The target is alkyl hydroperoxide reductase E: MAVQPGDPAPDFTLQDTHGTPVHLADVLADGPVLVVFYPFAFSGICTGELCELRDNIEEFETAGVRLLAVSTDPVFTLKAWQQQEGFGFDLLSDFWPHGDVARAYGVLDEQNGHALRGTFLIDADGVVRWAVVNPRGQRRDLEAYRAALAEI

The starting nanobody, numbered sequentially like the target: EVQLVESGGGLVQPGGSLRLSCAASGFNTYYRWMSWVRQAPGKGLEWVAVITGSGALIDYVDSVKGRFTISRDNAKKSLYLQMNSLRAEDTAVYYCARVRRARKGWDESSIRVRGQGTLVTVSS

In silico complex, binder last:
């Protein structure tokens, strides 16, 4: 059900923490994108994951990969979290219509209403090159992201 | 509306220095790779320098290495080019540009947005 390598990436426009629309196809015009779905802002596992991304952001930047982190939290929740933790990448809100983007990627937990830990590398042509979905309780680590980066 | 506005161009003697500035508006500059490109009279665009969003990667065309320094101030949404030891062949219209995220293989198709340009003339 989740989007797989070789599939076209579902397009989306989601708001960032300032309410500014971020359109995937426009971002892809500049180069590849790593889309990182996660369940909830402020949770312990999600905070550990995104802080690790923050602390290693140069690795993605020098690879030419833009990082988009997506959850079903509302914009103001994501803004508070980004300010608190100092994340140097976009947090995008899939709050309304609820979980539509997570659903399109096949990573919405329909019973509980949050995203699973789906990670998708999308090339500049909009094709998924690498995809891994971890369950809610299984933290991603830096090696998973490095495996994705090797596919570019 | 996305805009890039260059300033700081002018007439300078060979061996002199100029500092170009670029003010960006209408988009989030923090994540965008930015470049200076130039066009000498009668020639096509030449890539001069690139800087990533955080500044983690900076690169230059060989002809300006050691003489030009690209930098950015993300809080001010500004991009800079410090040009030292200027030569006659540096005479061109200089453009600030938002560019595709590419480590190699720059060409004109890499430019996504550019400004109106600022003229730099190096002449005695």
């Amino acid at each position: 059900m989740a989007v797989q390598p070789g599939d076209p990436a579902p397009d989306f426009t989601l708001q960032d923490t300032h309410g500014t629309p971020v359109h995937l196809a426009d971002v892809l015009a500049d180069g590849p994108v790593l889309v990182v779905f996660y369940p909830f802002a402020f949770s312990g596992i999600c905070t550990g994951e995104l802080c690790e991304l923050r602390d290693n952001i140069e690795e993605f930047e020098t690879a030419g990969v833009r990082l988009l982190a997506v959850s079903t939290d509302p914009v103001f929740t994501l803004k508070a979290w980004q300010q608190q933790e100092g994340f140097g990448f976009d947090l995008l809100s899939d709050f309304w219509p609820h979980g539509d983007v997570a659903r399109a990627y096949g990573v919405l937990d329909e019973q509980n209403g949050h995203a699973l830990r789906g990670t998708f590398l999308i090339d500049a042509d909009g094709v998924v090159r690498w995809a891994v979905v971890n369950p809610r309780g299984q933290r991603r680590d830096l090696e998973a992201y490095r495996a994705a980066l090797a596919e570019i | 509306e996305v805009q890039l506005v260059e300033s700081g161009g002018g007439l300078v003697q060979p061996g002199g220095s100029l500092r170009l500035s670029c003010a960006a508006s209408g988009f989030n500059t923090y994540y965008r790779w930015m470049s200076w490109v130039r066009q000498a009279p009668g020639k096509g665009l030449e890539w001069v320098a690139v800087i990533t969003g955080s500044g983690a990667l900076i690169d230059y065309v060989d002809s300006v290495k050691g003489r030009f320094t690209i930098s950015r101030d993300n809080a001010k949404k500004s991009l800079y080019l410090q040009m030292n030891s200027l030569r006659a062949e540096d005479t061109a219209v200089y453009y600030c540009a938002r560019v595709r995220r590419a480590r190699k293989g720059w060409d004109e198709s890499s430019i996504r947005v550019r400004g109106q340009g600022t003229l730099v003339t190096v002449s005695s």

All structures and outcomes here are computed rather than measured, with each effect inferred by comparing predicted interfaces.

Does mutating the binder from A to S at position 56 and R to W at position 98 strengthen or weaken the complex? It is predicted to weaken it. In the parent sequence, the best design so far, A56 rests against target E58 and R98 forms a salt bridge with target D30. Losing that charge pair may matter, but the variant cannot be placed reliably.

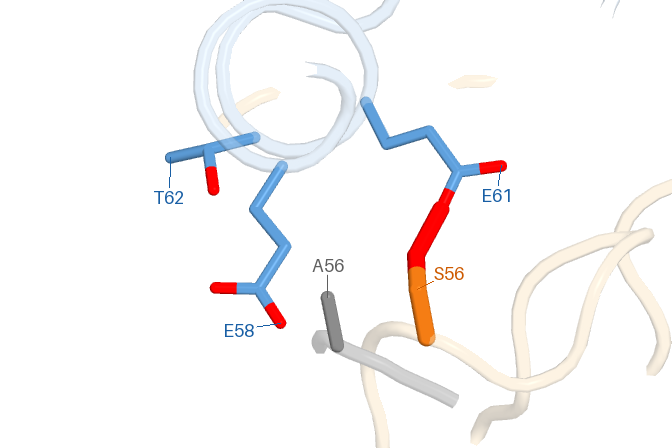
A to S at position 56 near target E58, E61 and T62, with the old side chain gray, the new one orange and the target blue. The close-ups each come from a single predicted structure, whose polar contacts are dashed; the text counts only contacts that most of the models share.

With R to Y at position 32, G to I at 53, R to H at 98 and R to N at 100, is the nanobody a stronger or weaker binder? A weaker one, by prediction. Its placement is uncertain, but it gives up three arginines that contact target D30, probably reducing charge complementarity.

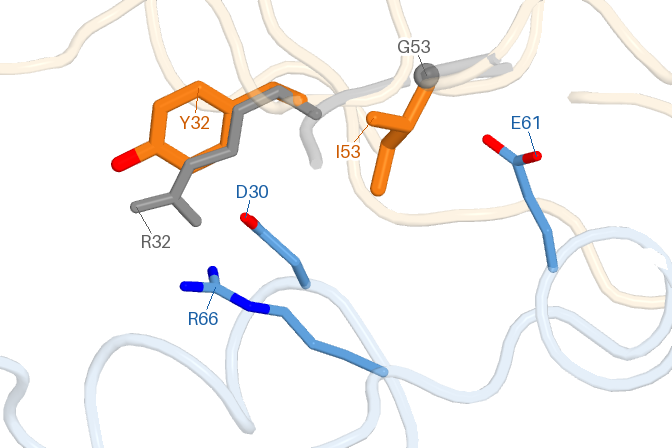
R to Y at position 32 and G to I at 53, overlaid on the parent's pose near target D30, E61 and R66.

Would G to R at position 53 and R to K at 101 improve our hit? No, a setback is predicted, with no dependable pose. Binder R101 hydrogen-bonds to the backbone of target G31, P32 and G64. Lysine keeps the charge but lacks arginine's broad array of donors, although either mutation could be responsible.

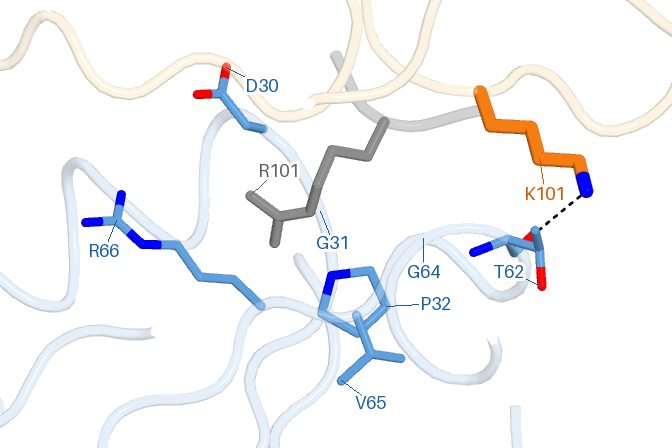
R to K at position 101 beside target D30, G31, P32 and G64.

Do Y to R at position 31, T to P at 52 and R to P at 98 strengthen or weaken the complex? They weaken the modelled complex and leave its geometry unclear. Proline can replace neither the hydrogen bond from T52 to target E61 nor the salt bridge from R98, and it may distort the loops.

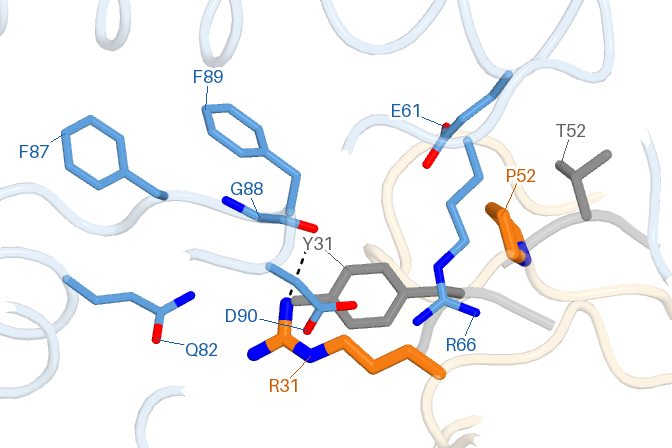
Y to R at position 31 and T to P at 52 near target E61, R66 and D90.

Which describes the variant with R to E at position 32, G to K at 55, R to F at 100 and R to H at 101: stronger or weaker? Much weaker, as computed. Its contacts are unresolved, but an acid replacing R32 could repel its former partner, target D30.

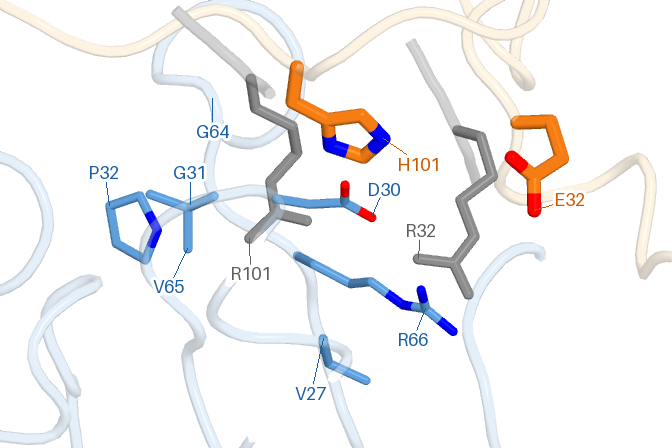
R to H at position 101 and R to E at 32 near target D30, G64 and R66.

Would adopting Y to K at position 31, G to Y at 53, R to Y at 100 and R to K at 112 be an improvement? No, it is a large predicted setback, without a reliable pose. The backbone of binder G53 bonds to target E61, and R112 engages target A29 and D30, so both patches may be disturbed.

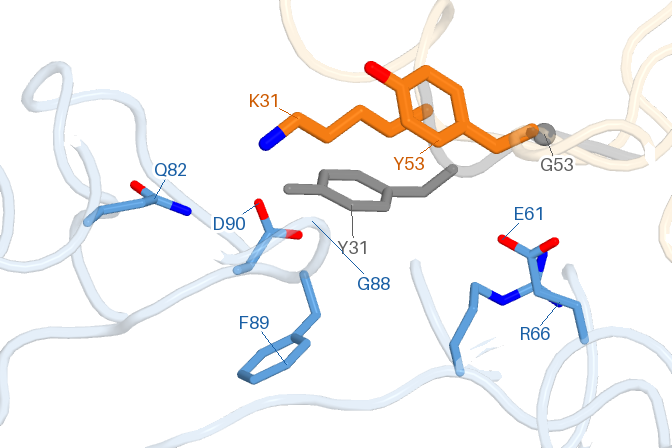
Y to K at position 31 and G to Y at 53 near target E61, F89 and D90.

Do G to S at position 53 and R to A at 101 tighten or loosen binding? They are expected to loosen it. No clear pose emerges, but alanine cannot supply the side-chain hydrogen bonds of R101.

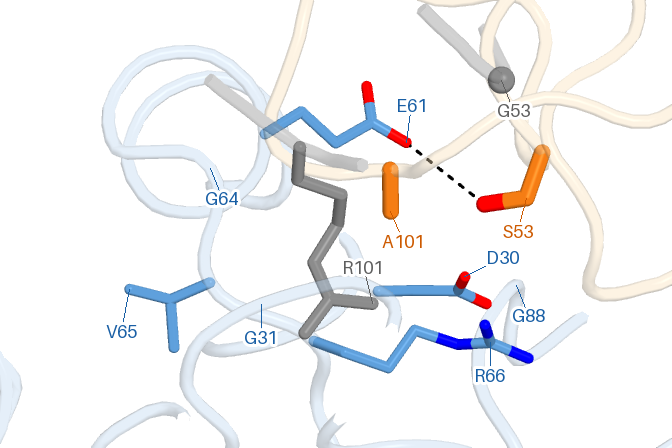
R to A at position 101 and G to S at 53 near target D30, E61 and G64.

Is the variant with R to F at position 100 and R to Y at 101 a stronger or weaker binder? A far weaker one in the prediction, so the starting design remains the parent sequence. Both arginines lie against target D30, which plausibly suits them better than aromatic rings, though where the rings would sit is unknown.

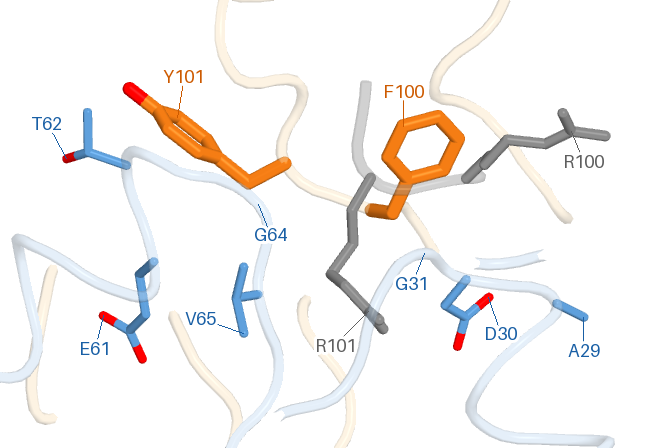
R to Y at position 101 and R to F at 100 near target D30, G31 and G64.

Would Y to R at position 31, G to N at 55 and A to M at 56 improve our hit? Yes, a large improvement is predicted, and all three mutations carry forward. Like the tyrosine, R31 lies against target R66, G88 and F89, but it adds a salt bridge to D90 and a hydrogen bond to the G88 backbone. Binder M56 retains contact with target E58, while N55 has no steady partner. Binder W33 and L57 also settle against target E61, and R32 bonds to the target's D26 backbone. The new charge pair may help, but this round does not isolate it.

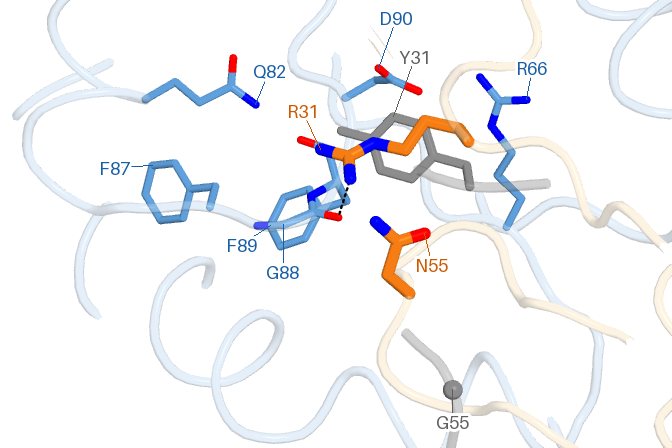
Y to R at position 31 and G to N at 55, with target R66, G88, F89 and D90.

Do R to Y at position 31 and S to A at 54 strengthen or weaken the complex? They greatly weaken the predicted complex. Y31 touches target R66 and D90 without the salt bridge. A54 keeps only the backbone bond to target E61, and binder G53 loses its own. Thinning both polar contact sites together may explain the drop.

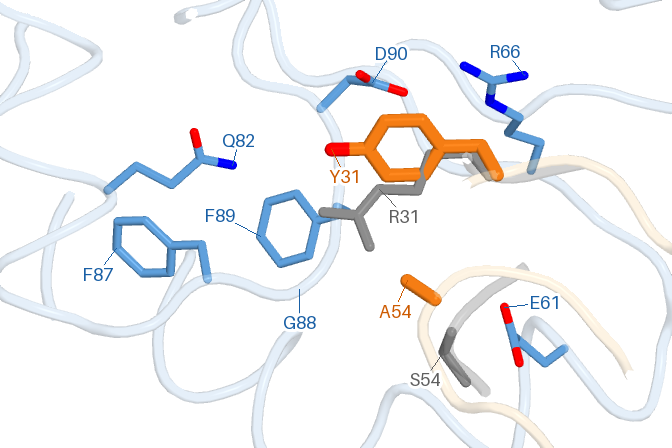
R to Y at position 31 and S to A at 54 near target E61, R66 and D90.

Does R to Y at both positions 31 and 32 give a stronger or weaker binder than the parent sequence? A weaker one, as modelled. Y31 gains a hydrogen bond to target Q82 but forfeits the D90 salt bridge. Y32 only grazes the target, where R32 paired with its D26 and D30, so lost charge pairing is a likely cost.

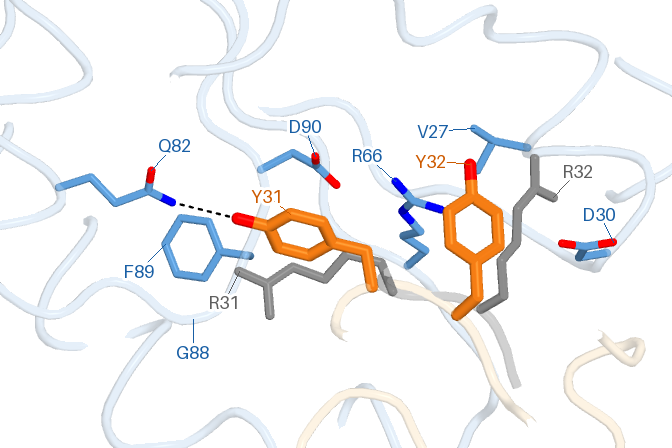
R to Y at positions 31 and 32 near target D30, R66, Q82 and D90.

Would switching to W to L at position 33, G to I at 53, R to K at 98 and R to T at 103 help? No, a major setback is predicted. In the parent sequence, W33 lies against target E61 and R98 pairs with target D30. Without a trustworthy pose, the contacts cannot show which mutation matters.

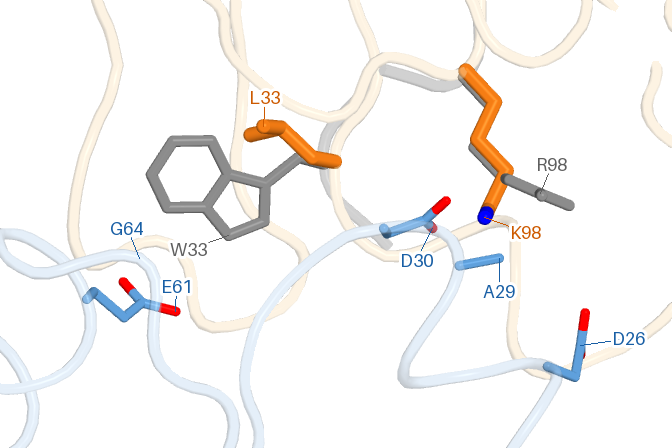
W to L at position 33 and R to K at 98, overlaid on the parent's pose near target D30, E61 and G64.

Do N to D at position 28 and S to R at 54 strengthen or weaken the complex? They strengthen it in the prediction, and both join the parent sequence. Position 54 trades its hydrogen bonds with target E61 for a salt bridge to D90 and a bond to the G88 backbone, which binder R31 releases. Binder W33 now hydrogen-bonds to target E61, perhaps compensating. D28 makes no lasting contact, so R54 seems the likelier contributor, though neither is tested alone.

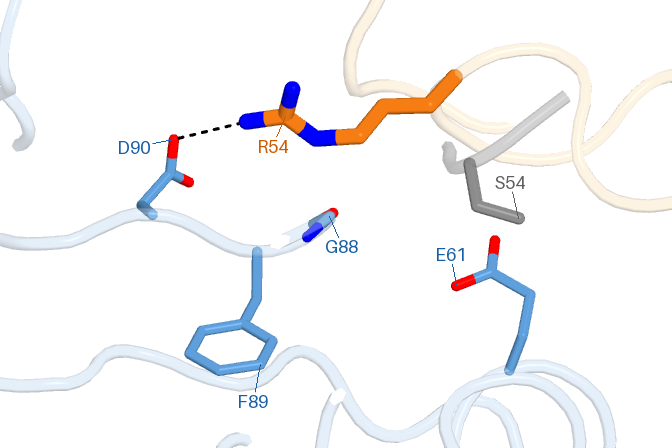
S to R at position 54 among target E61, G88, F89 and D90.

Is the variant with R to Y at position 31, R to A at 54, M to S at 56 and R to G at 100 stronger or weaker? It is a stronger predicted binder and becomes the parent sequence. Salt bridges to target D16 and D90 disappear, but Y31 bonds to target Q82 and lies along G88 to D90. A54 meets target I57, and both A54 and S56 hydrogen-bond to target E61, against which M56 only rested. Position 100 stays peripheral. Elsewhere, binder D28 pairs with target R66, and binder Y30 bonds to target H18. Y31 and A54 fare poorly together in an earlier round, so their value appears to depend on their neighbours, perhaps because S56 now supplies a hydroxyl for E61.

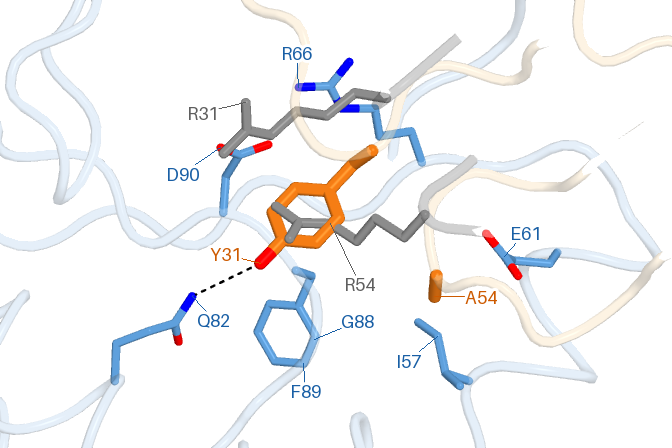
R to Y at position 31 and R to A at 54 near target I57, E61, Q82 and D90.

Would Y to T at position 31 and S to K at 56 improve our hit? No, the computed setback is large. T31 contacts only target R66, abandoning Q82 and G88 to D90. K56 scarcely reaches target E61 despite their opposite charges, and the serine's hydrogen bonds vanish. The binder's D28 salt bridge and Y30 hydrogen bond also go, suggesting a wider disturbance.

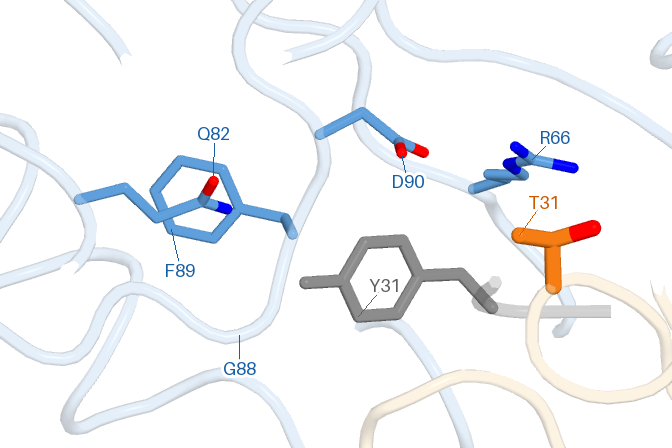
Y to T at position 31 near target R66, Q82, F89 and D90.

The best design overall is predicted to bind far better than the start, and differs from it by carrying D28, A54, N55, S56 and G100: EVQLVESGGGLVQPGGSLRLSCAASGFDTYYRWMSWVRQAPGKGLEWVAVITGANSLIDYVDSVKGRFTISRDNAKKSLYLQMNSLRAEDTAVYYCARVGRARKGWDESSIRVRGQGTLVTVSS

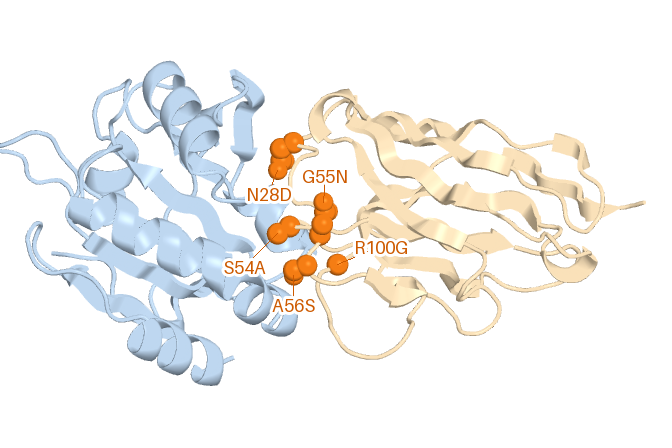
The final complex, with the target pale blue, the binder pale orange and side chains that differ from the start as orange spheres.

The predictions favor a binder that meets target D30 and the nearby backbone with arginines at positions 32, 98 and 101. Around target E61, they favor hydrogen-bond donors, here T52, S56 and the backbones of G53 and A54, with W33 and L57 packed alongside. Position 31 suits a large side chain that reaches target G88 to D90, either arginine or tyrosine depending on its neighbours. An acid at 28 can pair with target R66, Y30 can engage target H18, and position 100 can do without a side chain.

The predictions disfavor variants that replace R32, R98 or R101, enlarge G53, put an aromatic ring at 100, or combine T31 with K56. Because every round changes several residues, these preferences describe combinations rather than proven effects of single mutations.